The residue that gives this site its character is a tryptophan near the end of the target's last helix, a big flat greasy side chain with a phenylalanine right beside it. The target is Rcp1, a bacterial response regulator, the kind of signalling protein that is switched by phosphorylation. The binder is a nanobody. Everything below, structures and binding outcomes alike, comes out of a structure prediction model; none of it is measured.

Target (Rcp1): MGSQVRLLIVEDNEADAFLITETLQPGPLACDPVVVKDGVEACDYLHARAPYQDAAQPDLILLDMNLPRLNGHGVLREIRRDERLKRIPVVVLSSSDARPDVEESYDLGANCYVTKPVGLQEFQSRVKEIENFWLSVAQLP
Starting nanobody: EVQLVESGGGLVQAGESLRLSCAASGSTSSILISGWYRQPPGKQREGVAAIMMNGATAYAESVKGRFAISKANAKNTVYLQMNSLRPEDTAVYYCKVVSLYGSYWGQGTQVTVSS

Here is the predicted structure of the unmutated complex.
């Protein structure tokens, strides 16, 4: 079982973080996702700064744009600026579906924009499809 | 929306090699896993090889050591290098991709390996 997807969730709202983790759990690929509550903490985690010096780099980031200290735009900028981090897929989470908000996220390098809460169900469906694909190939051992 | 086009199939002799290509177009920046299934004549479709967004690869036991999956992100293309081909590798090979927006299949490319 070496093929777990490491997920970082950046979300300051406890109810939304709970909804996200409940929607995604329990998947066969996913272990307990890591949740951080603001943009500065997210950057500390991603750069393995204390207290996260032992943190494994995530494979996928779910990023709320409305965060304290450093907002999601700032986090996304930091990710795309760093040679080690810039290829990590980032899914932006938002309550807004307004075109300027969506366009700005993609301009900053977001890979996908998910409108809460309905879009989370579709995202969970994608995670299940990834798991099914991987297991259709790898399950033989 | 992602469109997939496979190419590179054909008729070869046992022991020879082929390289399959799967070119993706459309909303390709969100691809999370890509790979190949195959359907041998009269049999169920089976998984062959997959590559995840983080570069991790997996192979069916029957092709390990002979097949290699890779991707060229700049071209949005996934490759399957098939070496030391055997008659039992004869199948229609299908590219599959799962993106953040959906799951997509190619139309298939025939590989025939004669003894």
């Amino acid at each position: 079982m070496g093929s777990q997807v490491r997920l970082l969730i950046v979300e300051d709202n406890e109810a939304d973080a709970f909804l996200i983790t409940e929607t995604l759990q329990p998947g066969p690929l996913a272990c307990d996702p890591v949740v951080v509550k603001d943009g500065v903490e997210a950057c500390d985690y991603l750069h393995a700064r204390a207290p996260y010096q032992d943190a494994a780099q995530p494979d996928l980031i779910l990023l709320d744009m409305n965060l304290p200290r450093l907002n999601g735009h700032g986090v996304l900028r930091e990710i795309r600026r760093d040679e080690r981090l810039k290829r990590i897929p980032v899914v932006v989470l938002s309550s807004s579906d307004a075109r300027p908000d969506v366009e700005e996220s993609y301009d900053l390098g977001a890979n996908c924009y998910v409108t809460k809460p309905v879009g989370l169900q579709e995202f969970q469906s994608r995670v299940k499809e990834i798991e099914n694909f991987w297991l259709s190939v790898a399950q033989l051992p | 929306e992602v469109q997939l086009v496979e190419s590179g199939g054909g008729l070869v002799q046992a022991g020879e090699s082929l390289r399959l290509s799967c070119a993706a177009s459309g909303s390709t920046s969100s691809i999370l896993i890509s790979g190949w299934y195959r359907q041998p004549p009269g049999k169920q479709r089976e998984g062959v090889a997959a590559i995840m967004m983080n570069g991790a690869t997996a192979y069916a036991e029957s092709v390990k050591g002979r097949f290699a999956i890779s991707k060229a992100n700049a071209k949005n293309t996934v490759y399957l290098q098939m070496n030391s081909l055997r008659p039992e590798d004869t199948a229609v090979y299908y590219c599959k991709v799962v993106s953040l927006y959906g799951s997509y299949w190619g139309q298939g490319t025939q590989v025939t390996v004669s003894s």

That tryptophan is Trp134. It shares its helix with Phe123, Arg126, Glu129, Ile130, Phe133 and Val137. Next to the helix, strand residues Leu60, Leu62, Val91, Cys112 and Val114 form a second greasy patch, with Pro89 and Asn111 in nearby loops.

In the starting model, the binder's Ile33, Met52 and Ala58 all pack on Trp134. Its Leu32 and Val98 sit on Ile130, Lys96 lies against Phe133, and Leu100 reaches the strand patch. Binder Ser30 hydrogen-bonds to the backbone of Asn111, and Asn54 to Asp59. Each round below swaps residues in the incumbent, meaning the best design so far.

Round 1 is Gly35Asn/Ala56Val/Ser103Thr. In the incumbent these are edge positions: Gly35 grazes the target's Phe133, Ala56 grazes Trp134 and Ser103 grazes Glu129. Carrying Gly35Asn/Ala56Val/Ser103Thr, the nanobody is probably a much weaker binder than the incumbent, which stays as it was. The model finds no placement it trusts for any of the three new residues. All three side chains are larger than the ones they replace, so crowding is a reasonable guess, though the round can't say where.

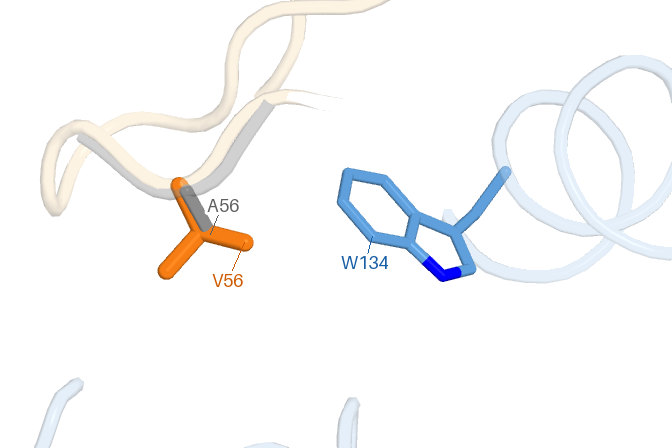
Ala56Val beside the target's Trp134, laid onto the earlier design's pose, with the old side chain in gray, the new one in orange and the target in blue. These views use one predicted model apiece and draw its polar contacts as dashes; only those that persist from model to model count as bonds in the text.

Round 2 is Tyr59Thr/Leu100Ser. Tyr59 only skims the target's Val137, while Leu100 is buried against Val91, Asn111, Cys112 and Phe123. Tyr59Thr/Leu100Ser binding outlook: likely strongly negative, so the incumbent stands. Neither new residue gets a dependable position. The likely reason is that serine is too small and too polar to replace leucine on a greasy patch, but Tyr59Thr came along too and may share the blame.

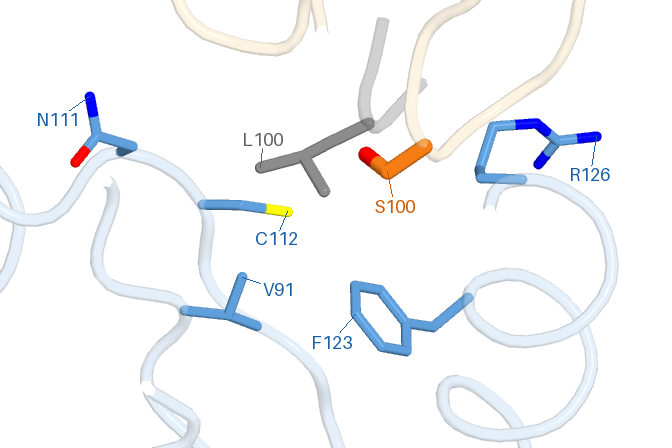
Leu100Ser laid onto the earlier pose, near the target's Val91, Asn111, Cys112, Phe123 and Arg126.

Round 3 is Ala58Leu/Val98Arg. Ala58 packs on the target's Trp134 and Val137, and Val98 on Glu129 and Ile130. The effect of Ala58Leu/Val98Arg on binding, judged against the incumbent, is predicted to be a large reduction, and neither swap is kept. The model can't settle on contacts for Leu58 or Arg98. Both are much bulkier than what they replace, which may be more than a close-packed surface accepts.

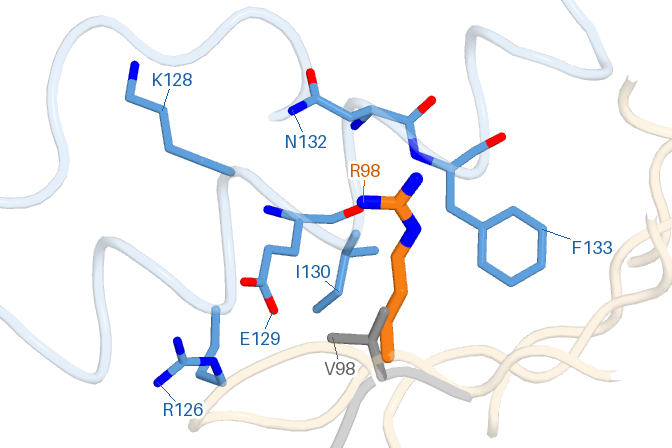
Val98Arg laid onto the earlier pose, with the target's Arg126, Lys128, Glu129, Ile130, Asn132 and Phe133.

Round 4 is Tyr59Gln/Tyr101Thr/Ser103Gly. Tyr59 again just skims Val137, and Ser103 grazes Glu129. Tyr101 does more, with a hydrogen bond to the target's Tyr106 and packing on Cys112. Carrying Tyr59Gln/Tyr101Thr/Ser103Gly, the nanobody is probably a stronger binder than the incumbent, so all three swaps are carried forward. Gln59 and Gly103 touch the target as lightly as before, and Thr101 now only brushes Arg126. On paper that is a net loss of contacts, so the contacts don't explain the gain, and nothing here shows which swap is responsible.

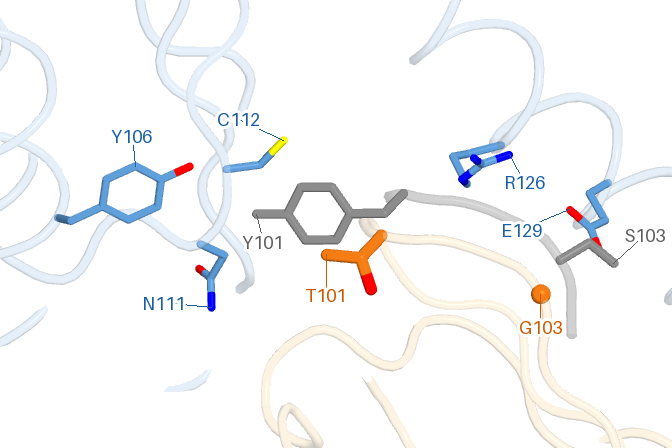
Tyr101Thr and Ser103Gly, with the target's Tyr106, Asn111, Cys112, Arg126 and Glu129.

Round 5 is Ser30Gly/Ile33Tyr/Ser99Ile. In the new incumbent, Ser30 has only a light touch on the target's Asn111 and Ser99 a light touch on Arg126. Ile33 is a core contact, packed on Ile130, Phe133 and Trp134. Ser30Gly/Ile33Tyr/Ser99Ile binding outlook: likely strongly negative, and the incumbent is unchanged. None of the three new residues lands in a reliable position. Tyrosine is larger than isoleucine and carries a polar hydroxyl, so a poor fit at position 33 is the likeliest culprit, though not an isolated one.

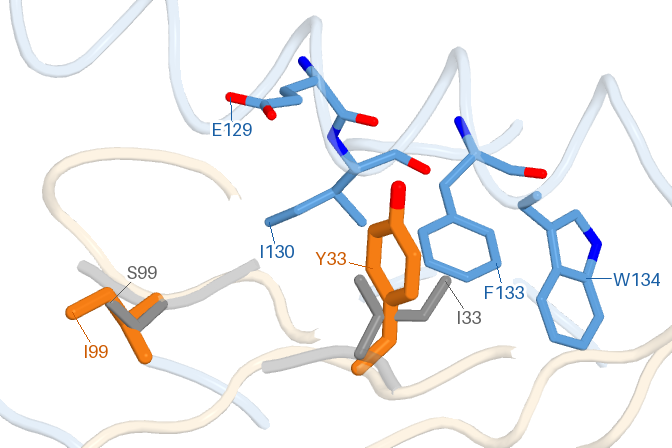
Ile33Tyr and Ser99Ile laid onto the earlier pose, near the target's Glu129, Ile130, Phe133 and Trp134.

Round 6 is Ser30Ile/Leu100Phe. Ser30 still has its light touch on the target's Asn111, and Leu100 packs on Val91, Asn111, Cys112 and Phe123. The effect of Ser30Ile/Leu100Phe on binding, judged against the incumbent, is predicted to be a large improvement, and both swaps are kept. Ile30 now packs on Leu60, Pro89 and Asn111. Phe100 gives up Asn111 but adds Leu62 and Val114 to Val91, Cys112 and Phe123. Nearby, the binder's Met53 moves from Pro89 to Val5, and Asn54 makes a hydrogen bond to the backbone of Gln4. The likely reason is more greasy surface covered by larger nonpolar side chains, but the two swaps share the credit.

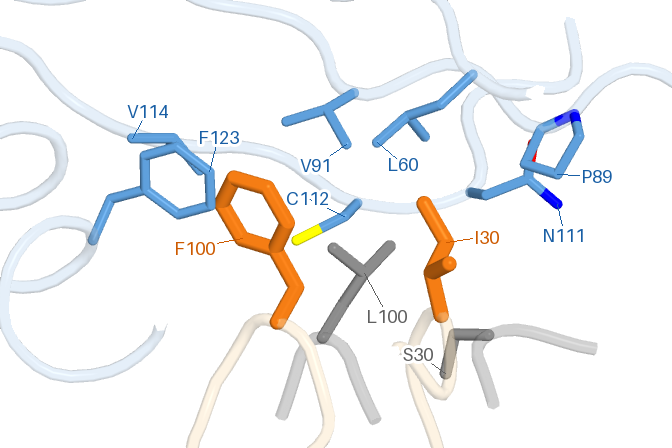
Leu100Phe and Ser30Ile, with the target's Leu60, Pro89, Val91, Asn111, Cys112, Val114 and Phe123.

Round 7 is Met52Pro/Phe100Leu. Met52 packs on the target's Pro28, Leu29, Ile130 and Trp134, and Phe100 fills the strand patch just described. Carrying Met52Pro/Phe100Leu, the nanobody is probably a much weaker binder than the incumbent, which holds. Pro52 keeps only Trp134, and Leu100 loses Leu62 and Val114. The binder's Ile33 also comes off Trp134. Two smaller side chains covering less nonpolar surface would account for it.

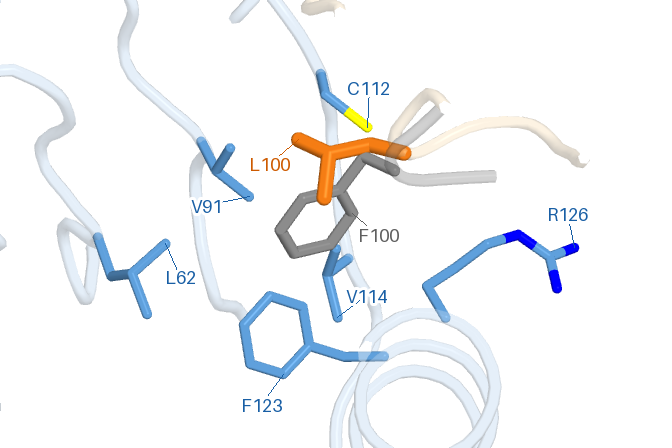
Phe100Leu, with the target's Leu62, Val91, Cys112, Val114, Phe123 and Arg126.

Round 8 is Leu32Tyr/Ala58Gln. Leu32 packs on the target's Ile130, and Ala58 on Trp134, Val137 and Ala138. Leu32Tyr/Ala58Gln binding outlook: likely strongly negative, so neither is adopted. Tyr32 actually gains contacts, reaching Leu60 and Phe123 as well as Ile130, and Gln58 keeps all three of its partners. But Ile30 comes off Leu60, Ser29 off Cys112 and Met53 off Val5. My inference is that the bulkier Tyr32 takes space its neighbours were using.

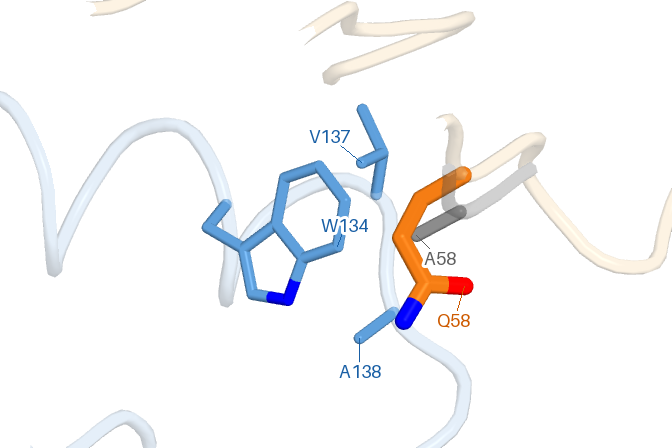
Ala58Gln, with the target's Trp134, Val137 and Ala138.

Round 9 is Ser34Asp/Gly103Asn. Both are light contacts: Ser34 on the target's Phe133, Gly103 on Arg126 and Glu129. The effect of Ser34Asp/Gly103Asn on binding, judged against the incumbent, is predicted to be a large reduction, and the incumbent stays. Neither new side chain can be placed with any certainty. A negative charge next to an aromatic ring is a likely problem, with Gly103Asn as a possible accomplice.

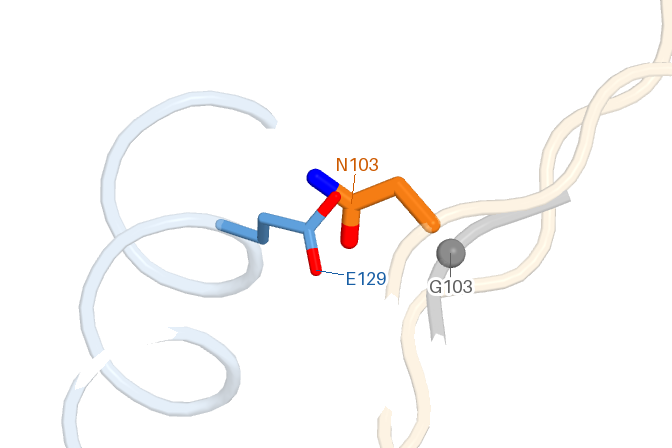
Gly103Asn laid onto the earlier pose, near the target's Glu129.

Round 10 is Ile33Ser/Ser34Leu/Gly102Ser. Ile33 packs on the target's Ile130, Phe133 and Trp134, Ser34 grazes Phe133, and Gly102 grazes Arg126 and Glu129. Carrying Ile33Ser/Ser34Leu/Gly102Ser, the nanobody is probably a much weaker binder than the incumbent, which is retained. The model offers no trustworthy contacts for the new trio. Swapping isoleucine for small, polar serine against three greasy residues is the most plausible cause.

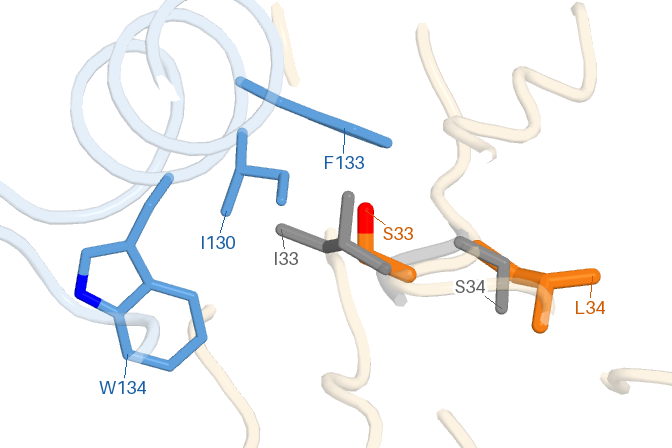
Ile33Ser and Ser34Leu laid onto the earlier pose, with the target's Ile130, Phe133 and Trp134.

Round 11 is Ile33Tyr/Gly35Tyr. Ile33 has the same three partners, and Gly35 just grazes the target's Phe133. Ile33Tyr/Gly35Tyr binding outlook: likely strongly negative, and the incumbent carries on. Again there is no pose to rely on for either tyrosine. Two large rings replace an isoleucine and a residue with no side chain at all, so crowding is the simple inference.

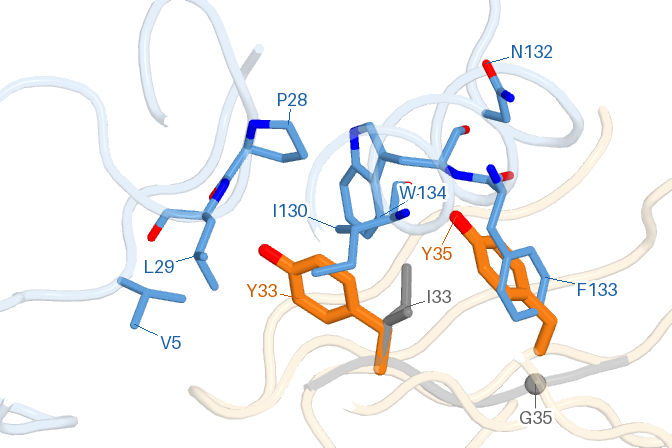
Ile33Tyr and Gly35Tyr laid onto the earlier pose, near the target's Val5, Pro28, Leu29, Ile130, Asn132, Phe133 and Trp134.

Round 12 is Ser29Leu/Leu32Val. Ser29 packs on the target's Cys112, and Leu32 on Ile130. The effect of Ser29Leu/Leu32Val on binding, judged against the incumbent, is predicted to be a reduction, so both are dropped. Leu29 has no lasting contact, while Val32 stays on Ile130. The bigger change is next door: Phe100 picks up Leu60 but loses Leu62, Val91 and Cys112. That lost nonpolar contact probably matters most, whichever swap causes it.

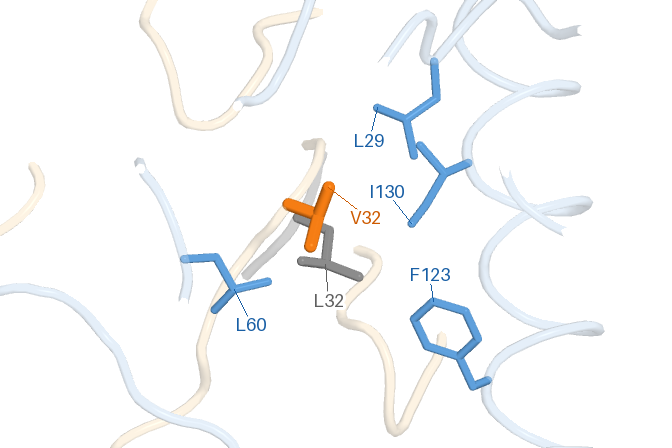
Leu32Val, with the target's Leu29, Leu60, Phe123 and Ile130.

Round 13 is Ile30Ser/Met52Lys/Phe100Leu. All three old residues are nonpolar anchors: Ile30 on the target's Leu60, Pro89 and Asn111, Met52 on Pro28, Leu29, Ile130 and Trp134, and Phe100 on the strand patch. Carrying Ile30Ser/Met52Lys/Phe100Leu, the nanobody is probably a much weaker binder than the incumbent, which remains in place. The model commits to no contacts for the replacements. Trading greasy surface for a hydroxyl, a charge and a smaller side chain likely explains it, with no way to divide the damage.

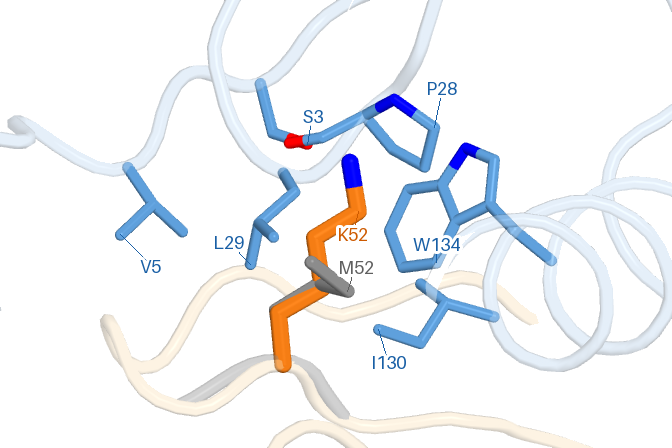
Met52Lys laid onto the earlier pose, with the target's Ser3, Val5, Pro28, Leu29, Ile130 and Trp134.

Round 14 is Thr57Tyr/Gln59Pro. Both old residues are peripheral, Thr57 skimming the target's Trp134 and Gln59 skimming Val137. Thr57Tyr/Gln59Pro binding outlook: likely negative, and the incumbent keeps its place. Tyr57 and Pro59 touch the same residues just as lightly. The one noted shift is Phe100 trading Leu62 for Leu60, which is too little to explain the result.

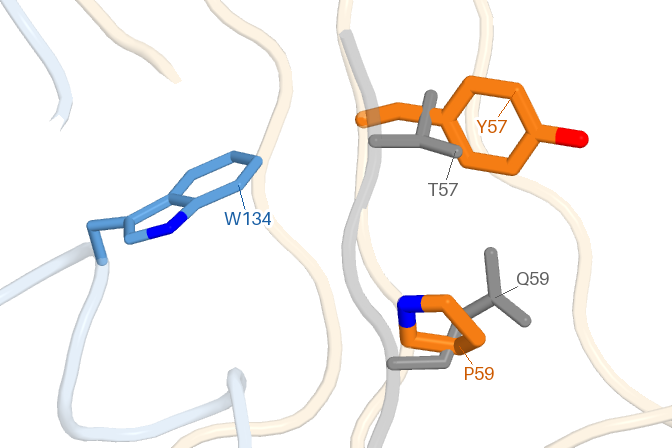
Thr57Tyr and Gln59Pro, near the target's Trp134.

Round 15 is Ile30Glu/Phe100Tyr. Ile30 packs on the target's Leu60, Pro89 and Asn111, and Phe100 on Leu62, Val91, Cys112, Val114 and Phe123. The effect of Ile30Glu/Phe100Tyr on binding, judged against the incumbent, is predicted to be a large reduction, so neither goes forward. No believable position emerges for Glu30 or Tyr100. Both swaps put polar groups against a mostly nonpolar surface, which is the likely reason.

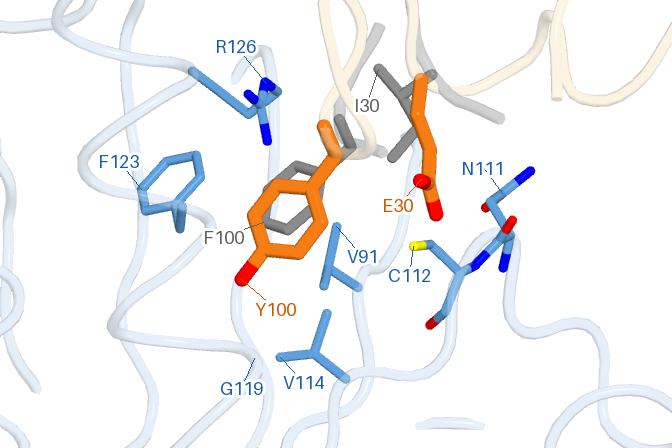
Phe100Tyr and Ile30Glu laid onto the earlier pose, with the target's Val91, Asn111, Cys112, Val114, Gly119, Phe123 and Arg126.

Round 16 is Leu32Ile/Ala58Pro/Lys96Tyr. Leu32 packs on the target's Ile130, and Ala58 on Trp134, Val137 and Ala138. Lys96 packs on Phe133 and forms a salt bridge with Glu129. Carrying Leu32Ile/Ala58Pro/Lys96Tyr, the nanobody is probably a much weaker binder than the incumbent, which survives intact. The model is unsure where all three new residues go. Tyrosine can't replace lysine's positive charge opposite Glu129, a likely part of the loss.

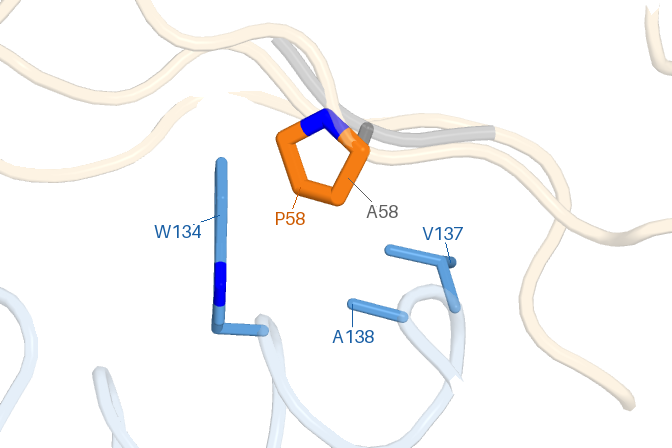
Ala58Pro laid onto the earlier pose, near the target's Trp134, Val137 and Ala138.

Round 17 is Phe100Leu/Gly103Ser. Phe100 fills the strand patch, and Gly103 brushes the target's Arg126 and Glu129. Phe100Leu/Gly103Ser binding outlook: likely strongly negative, and the incumbent is untouched. Ser103 does gain a hydrogen bond to Glu129, but the Lys96 salt bridge to that same residue disappears. Leu100 loses Leu62 and Val114, Ile30 loses Leu60, and Ser29 loses Cys112. One new hydrogen bond probably can't pay for all that.

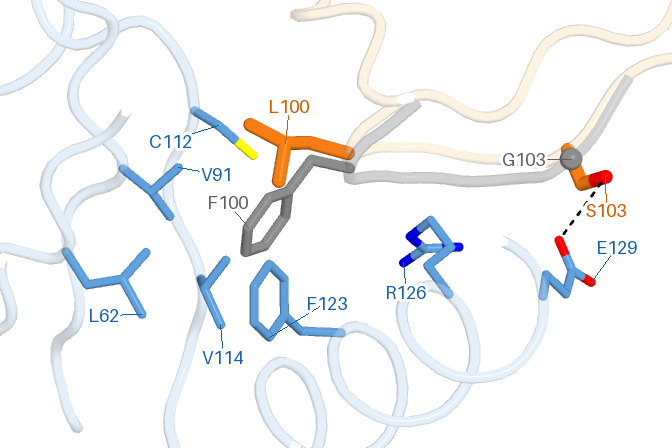
Phe100Leu and Gly103Ser, with the target's Leu62, Val91, Cys112, Val114, Phe123, Arg126 and Glu129.

Round 18 is Ser34Thr/Thr57Val/Phe100Leu. Ser34 grazes the target's Phe133, Thr57 grazes Trp134, and Phe100 has its usual five partners. The effect of Ser34Thr/Thr57Val/Phe100Leu on binding, judged against the incumbent, is predicted to be a large reduction, and none of it is kept. The new residues have no well-defined contacts. Leucine offering less surface than phenylalanine is the likeliest factor, though the other two swaps can't be cleared.

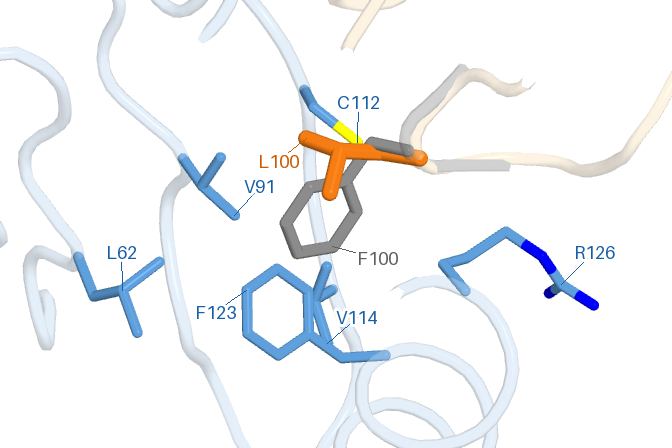
Phe100Leu, near the target's Leu62, Val91, Cys112, Val114, Phe123 and Arg126.

So the best design is the one from round 6: the starting nanobody plus Tyr59Gln/Tyr101Thr/Ser103Gly and Ser30Ile/Leu100Phe. It is predicted to bind much better than the start, with only moderate confidence in its modelled interface.

Best design: EVQLVESGGGLVQAGESLRLSCAASGSTSIILISGWYRQPPGKQREGVAAIMMNGATAQAESVKGRFAISKANAKNTVYLQMNSLRPEDTAVYYCKVVSFTGGYWGQGTQVTVSS

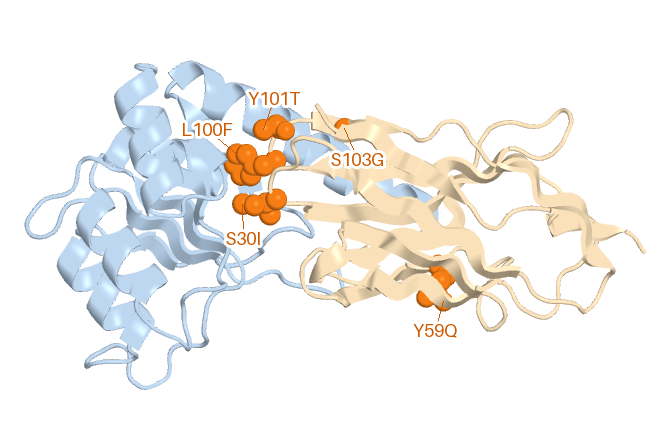
The whole final complex, target in pale blue and binder in pale orange, with the side chains that differ from the start as orange spheres.

What does this target want from a binder? The predictions favor nonpolar side chains over both greasy patches. At position 100, phenylalanine looks best for the patch of Leu62, Val91, Cys112, Val114 and Phe123. Every version with leucine, tyrosine or serine there does worse than its incumbent, though always with another swap alongside. At position 30, isoleucine suits Leu60 and Pro89, while glycine, serine and glutamate all turn up in losing combinations.

Around Trp134, Phe133 and Ile130, the predictions favor keeping Ile33, Met52, Ala58 and Leu32. Tyrosine or serine at 33, proline or lysine at 52, and leucine, glutamine or proline at 58 all sit in much weaker designs. At 32, tyrosine, valine and isoleucine fare no better. Val98 belongs to the same surface, and its one replacement, arginine, also loses.

Polar groups earn their place where they have a partner. Lys96 is worth keeping opposite Glu129, and Asn54, never swapped here, reaches the backbone of Gln4. At the edges, small looks safest: serine at 34, and glycine at 35, 102 and 103. Avoid charge or extra bulk there, and don't chase one new hydrogen bond at the cost of nonpolar packing. Nearly every round mixes swaps, so treat these as leanings about positions, not verdicts on single residues.